Engineer: The target is inhibitor of vertebrate lysozyme (Ivy), from Gammaproteobacteria.

Target sequence: MRILLFLFVVSSLPISAKTFEIRGFKNASQLIWDDNFKLHINEFFGSKSKQYFWANEKISDQVKAGFSGAPDQVKALGSNAYIVSACRHQSCDEKSAYITNGDLELFAIIAYHCENNSGEIEFCSDGQLVIFYKNVSAKDLLSNHLINWKDDHAPKAAVVFENIN

Starting minibinder: NALREIYDFYYRYAIEGEEPSEEDMEEFLELMYEVLENDPDDREDLEFYVESFAEYFEMKNPDSPYRERMKEMLEELEEQQ

The two are predicted to dock like this:
């Protein structure tokens, strides 16, 4: 009886993790090869679809595509926050990023294909940063790092927040 | 061309998450050597794919003979600068 109760307590602790740990990875190339990182992207976005890099596809597939190209190293940002990013292969101006502090997380993209007033995808020369959040605290505490990341790559890009719940 | 076939190969395994077979990797090596020998303008793009698969084997199967093959290809690419 006591041994079974001890095992139940131990097994419950790992289930509470809601973010993906990136500190053990060198760069975005290691992350896109990691099946659990791709699963985490799929779980974060679910089956939701919207038009960013292209039309008629899941957001998760577009975010994964933004990790398919030249990788950046995992970077420490202070306060236990880490960021990793990459770009679309053969369209490397368009990028994806992931940031986490272990408790909170955001995904982001930089897109130069934007939805126009007719609902169609067209080229937008200034670009846009889209910050995807599920937790308002993540949006409030981590978004400044993604805005800095945007300013390094696409300084004219507008900032758009998407609640992915 | 060979580089486009390499891209489709890479996308299938890296993004879509399929597991490459030994036969798949031998086909990939043939395409890489074709680019290396015949398409010098594509060397930077080839280097990207070789580096990416080198990371794959380091993570997923460090005992694979393809780990060493990727390293040999990277050395050849550096020599042909």
């Amino acid at each position: 009886m006591r041994i079974l109760l001890f095992l139940f307590v131990v097994s419950s602790l790992p289930i509470s993790a809601k973010t993906f740990e990136i500190r053990g990875f060198k760069n975005a190339s290691q992350l896109i090869w990691d099946d659990n990182f791709k699963l985490h992207i799929n779980e974060f976005f679910g089956s939701k679809s919207k038009q960013y890099f292209w039309a008629n596809e899941k957001i998760s597939d577009q975010v994964k595509a933004g990790f398919s190209g030249a990788p950046d190293q995992v970077k420490a940002l202070g306060s236990n926050a880490y960021i990793v990013s990459a770009c679309r292969h053969q369209s490397c101006d368009e990028k994806s990023a992931y940031i986490t502090n272990g408790d909170l997380e955001l995904f982001a993209i930089i897109a130069y294909h934007c939805e126009n007033n007719s609902g169609e995808i067209e080229f937008c020369s200034d670009g846009q940063l889209v910050i995807f959040y599920k937790n308002v605290s993540a949006k409030d505490l981590l978004s400044n790092h993604l805005i800095n990341w945007k300013d390094d790559h696409a300084p004219k890009a507008a900032v758009v927040f998407e609640n992915i719940n | 061309n060979a580089l486009r076939e390499i891209y489709d190969f890479y996308y299938r395994y890296a993004i879509e998450g399929e597991e490459p077979s030994e036969e798949d990797m031998e086909e990939f090596l043939e395409l890489m050597y074709e680019v290396l020998e015949n398409d010098p303008d594509d060397r930077e793009d080839l280097e990207f794919y070789v580096e990416s698969f080198a990371e794959y084997f380091e993570m997923k199967n460090p005992d694979s003979p393809y780990r060493e093959r990727m390293k040999e290809m990277l050395e050849e690419l550096e020599e042909q600068q």

Analyst: All structures and binding effects discussed here are computed, not measured.

Engineer: What does A14L+D45A+F48E+E55T do to the starting binder?

Analyst: It is expected to help, and becomes the current lead. In the binder's first helix, L14 keeps alanine's contacts with target W33 and K38 and also reaches I32 and S68. In the third helix, A45 meets target Q90, while E48 trades packing for a hydrogen bond to H89. T55 gives up a salt bridge to target K26 but rests against S29, Q30 and W33. Fuller packing around W33 may explain the gain, though no substitution is isolated.

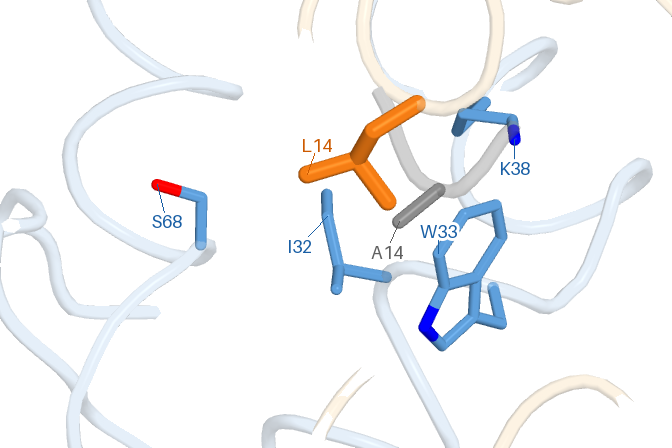
A14L is shown with target I32, W33, K38 and S68, with the old side chain gray, the new one orange and target residues blue. Throughout, dashed lines are the polar contacts of just the one model drawn; only those that persist from model to model count as bonds in the text.

Engineer: What about Y7E+A45E on that lead?

Analyst: The pair is computed to be strongly unfavorable, and no reliable pose emerges. Binder Y7 has no stable target contact to lose, whereas A45 lies against target Q90. A longer, charged side chain may fit poorly there, but either substitution could be responsible.

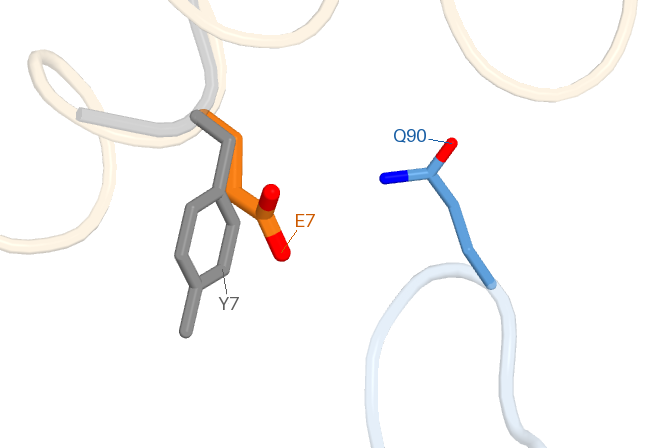
Y7E is overlaid on the lead's pose, with target Q90.

Engineer: And T55A alone?

Analyst: That is expected to hurt badly, leaving the binder's placement uncertain. Alanine lacks the methyl and hydroxyl groups with which T55 covers target S29, Q30 and W33, so it probably leaves a gap.

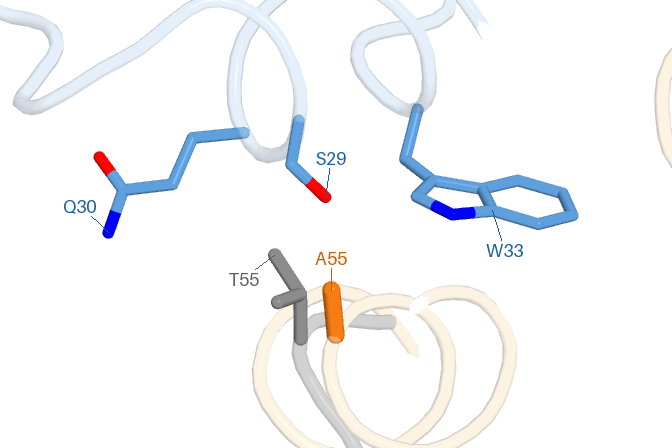
T55A appears with target S29, Q30 and W33.

Engineer: How does L3H+L14K+A45L+Y49S fare?

Analyst: It is computed to be very unfavorable, with no dependable pose. In the lead, L3 grazes target Q90, A45 lies against it, and Y49 hydrogen-bonds to it while packing on H89. Serine removes that ring, and K14 brings charge to the greasy patch at target I32 and W33. Both are plausible costs.

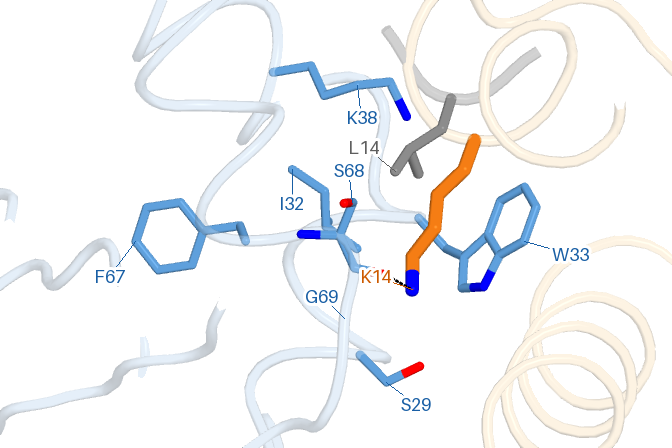
L14K is shown among target S29, I32, W33, K38, F67, S68 and G69.

Engineer: What happens with L3I+L14R+E48Y?

Analyst: This step is expected to hurt greatly, and the complex cannot be placed with confidence. I3 alters a marginal contact, and Y48 replaces a hydrogen-bond partner of target H89. R14, like lysine, puts positive charge near target K38 and a hydrophobic surface, although the accompanying substitutions blur the cause.

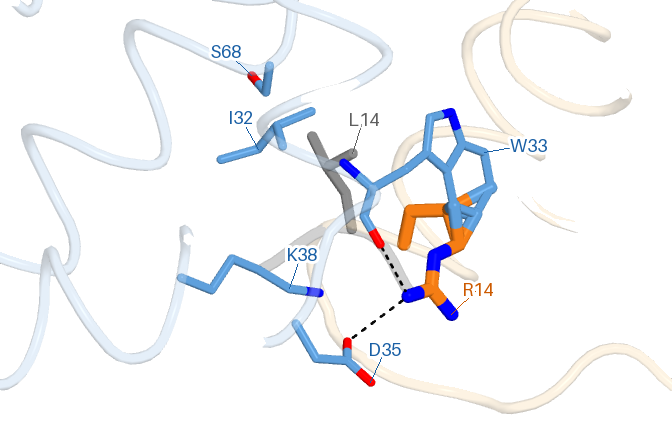
L14R is drawn with target I32, W33, D35, K38 and S68.

Engineer: What comes of Y13F+E19K?

Analyst: The pair is computed to be favorable and becomes the current lead. F13 packs against target W33 as tyrosine did. In the binder's loop, E19 sat near the likewise negative target D35, and K19 forms no lasting contact. Relief of that repulsion may outweigh the backbone hydrogen bonds that binder L14 and I15 lose.

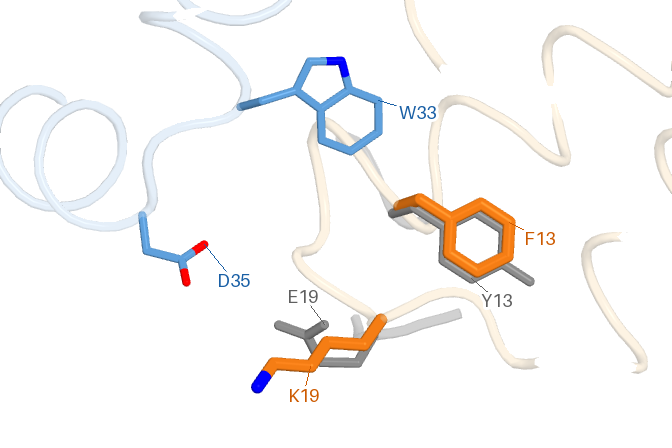
Y13F and E19K appear with target W33 and D35.

Engineer: And Y49H+S52Q, both in the third helix?

Analyst: They are expected to hurt severely, with no trustworthy pose. Histidine offers target H89 a smaller, more polar ring than Y49 does. Binder S52 hydrogen-bonds to target W33, and glutamine may be too long for that close approach.

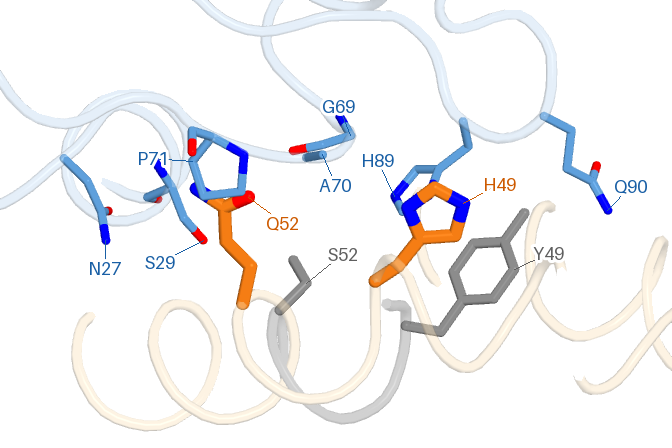
Y49H and S52Q are overlaid on the lead's pose, with target N27, S29, G69, A70, P71, H89 and Q90.

Engineer: What does Y10F+F13I do?

Analyst: It is computed to be about neutral, so the lead stays. F10 loses tyrosine's hydrogen bonds to target S68 and H89 but packs against both and W33. I13 still touches W33. Hydrophobic contact seems sufficient at these two binder positions.

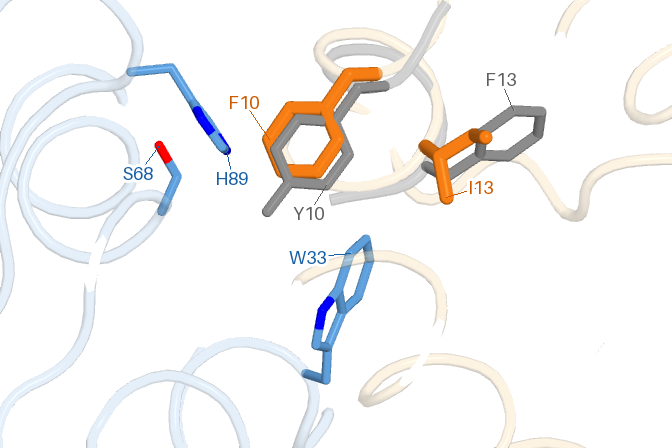
Y10F and F13I are shown with target W33, S68 and H89.

Engineer: How about L14A+Y49K?

Analyst: That is computed to be highly unfavorable, and the pose becomes uncertain. A14 is too short to replace leucine against target I32 and S68, and K49 swaps the ring on H89 for a flexible, charged chain. The starting binder has a pose with A14, which casts some suspicion on K49.

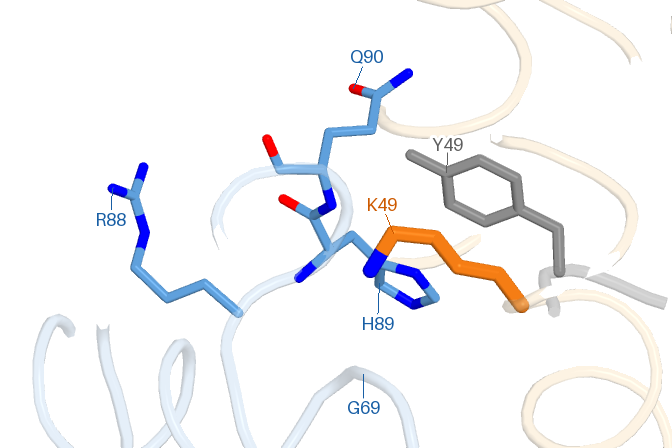
Y49K is overlaid on the lead's pose, with target G69, R88, H89 and Q90.

Engineer: What about F28L, in the second helix?

Analyst: It is expected to help and is carried forward. Neither side chain makes steady contact with the target. Binder Y49 gains a hydrogen bond to target H89, perhaps through a shift in helix packing, but the contacts offer no direct explanation.

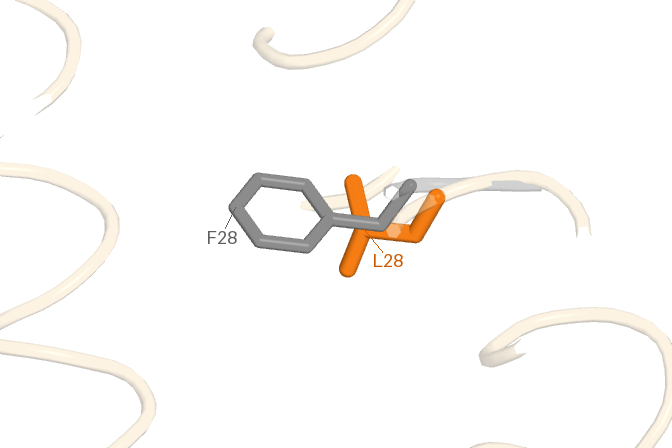
F28L is shown, with no target residue close enough to draw.

Engineer: How does Y10M+E16K+A54I compare?

Analyst: This step is computed to be favorable, giving a new current lead. M10 keeps the packing on target W33 but lets go of S68. K16 forms a salt bridge with target D61, where glutamate made no contact, and I54 stays off the interface. Binder Y11 gains a hydrogen bond to target E57, while E48 and Y49 lose theirs to H89. The new charge pair is a plausible contributor, though it is not tested alone.

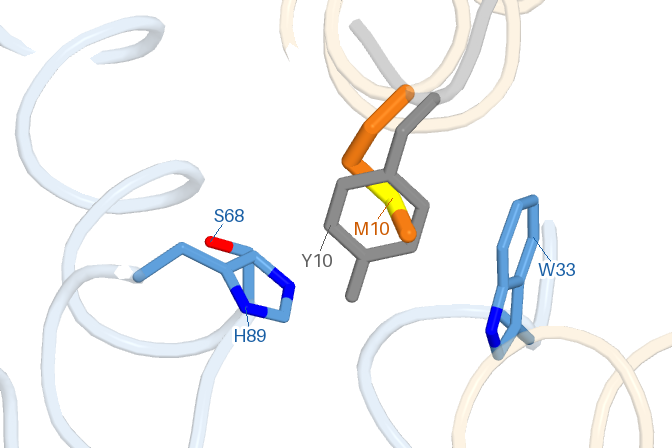
Y10M appears with target W33, S68 and H89.

Engineer: And F13L+I15V+Y49S+M59R?

Analyst: Together they are expected to hurt considerably. L13 still meets target W33, and V15 retains the contacts with D61, K64 and A65. However, S49 only brushes H89 and loses the hydrogen bond to Q90. R59 gains a salt bridge to target D34 but leaves W33, and binder K60 loses its hydrogen bond to the W33 backbone. The thinner coverage of both target rings may outweigh the added salt bridge.

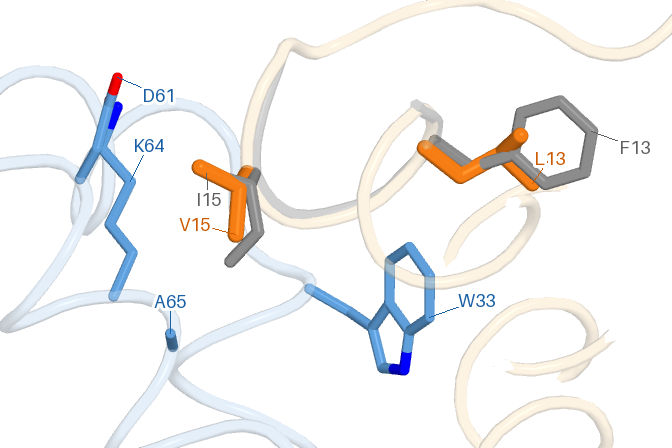
I15V and F13L are drawn with target W33, D61, K64 and A65.

Engineer: What does E26K+E68Q+E79A change?

Analyst: It is expected to make little difference, and the lead stands. These positions in the binder's second and fourth helices have no steady target contact before or after, so removing negative charge there appears to offer little.

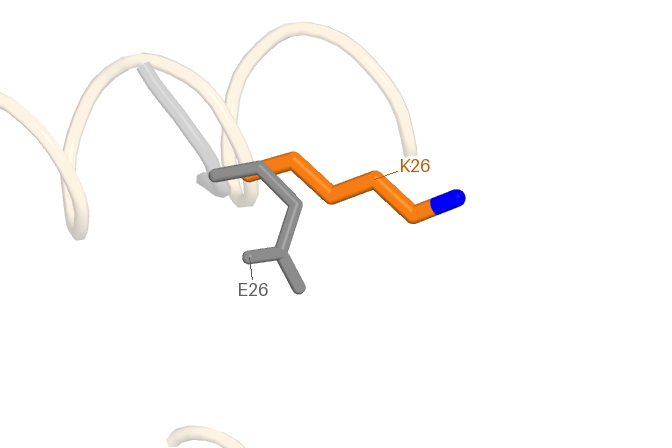
E26K is shown, with no target residue near enough to include.

Engineer: How does L3M+Y49R do?

Analyst: The pair is computed to be strongly unfavorable, with no convincing pose. M3 is a mild change beside target Q90. R49 removes the ring against H89 and brings positive charge toward target R88. Every step replacing Y49 fares badly, which suggests the tyrosine matters, although it never changes alone.

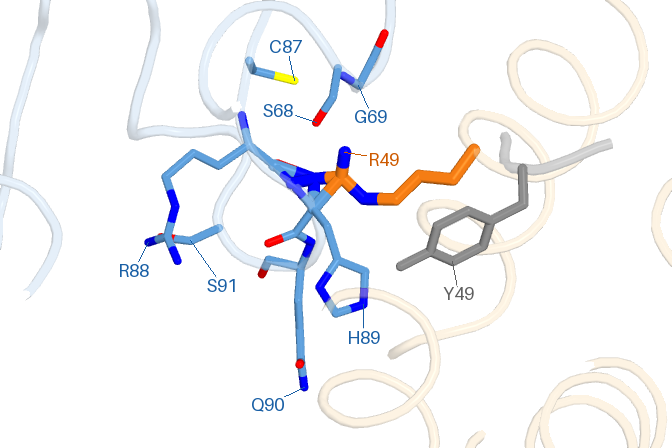
Y49R appears with target S68, G69, C87, R88, H89, Q90 and S91.

Engineer: What about L3N+K16Y+M59Q?

Analyst: That is expected to hurt substantially. N3 hydrogen-bonds to target Q90 in place of packing, and Y16 trades the D61 salt bridge for a hydrogen bond to E57. Q59 bonds to the Q30 backbone but leaves W33 and D34, and binder M10 also slips off W33. As with R59, polar contacts seem a poor exchange for covering the tryptophan.

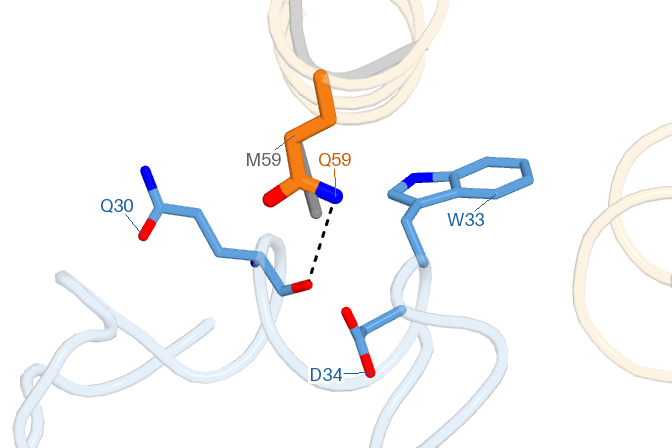
M59Q is shown with target Q30, W33 and D34.

Engineer: And L3V+I15S+S52L+F53P?

Analyst: This step is computed to be very unfavorable, without a reliable pose. V3 shortens the side chain at target Q90, and S15 removes the bulk that rests on D61, K64 and A65. L52 lacks serine's hydroxyl for bonding to W33, while P53 removes a ring from W33 and probably distorts the third helix. Any of these could contribute.

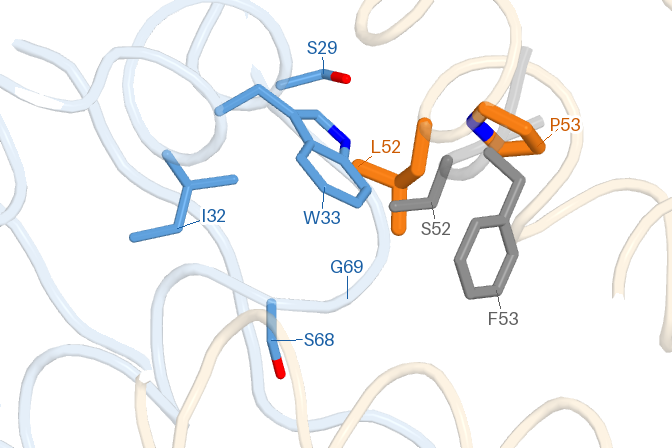
S52L and F53P are drawn with target S29, I32, W33, S68 and G69.

Engineer: Which design comes out best overall?

Analyst: The one combining A14L+D45A+F48E+E55T, Y13F+E19K, F28L and Y10M+E16K+A54I. It is predicted to bind far better than the starting design, with a confidently modelled interface.

Final sequence: NALREIYDFMYRFLIKGEKPSEEDMEELLELMYEVLENDPDDREALEEYVESFITYFEMKNPDSPYRERMKEMLEELEEQQ

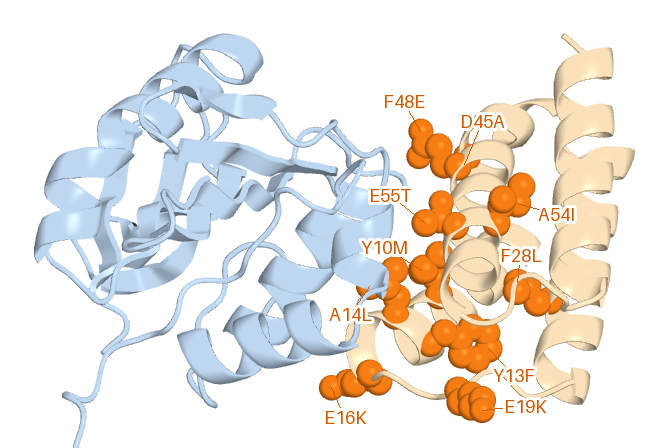
The final complex shows the target in pale blue, the binder in pale orange and side chains that differ from the start as orange spheres.

Engineer: So what does this target want from a binder?

Analyst: Above all, the predictions favor enclosing target W33. Binder M10, F13, L14, F53, Y56 and M59 supply hydrophobic or aromatic packing, with some latitude at 10 and 13. T55 packs alongside them and has the clearest individual support. The small S52 hydrogen-bonds to W33, and K60 bonds to its backbone while pairing with target D35.

Around that center, the predictions favor tyrosine at 49 against target H89 and Q90, and a hydrophobic side chain at 15 along D61, K64 and A65. Binder K16 pairs with target D61, and Y11 hydrogen-bonds to E57.

They disfavor alanine at 55. With less certainty, because the substitutions come in groups, they also disfavor positive charge at 14, negative charge at 19, bulk at 52, proline at 53, polar replacements at 59 and loss of the tyrosine at 49.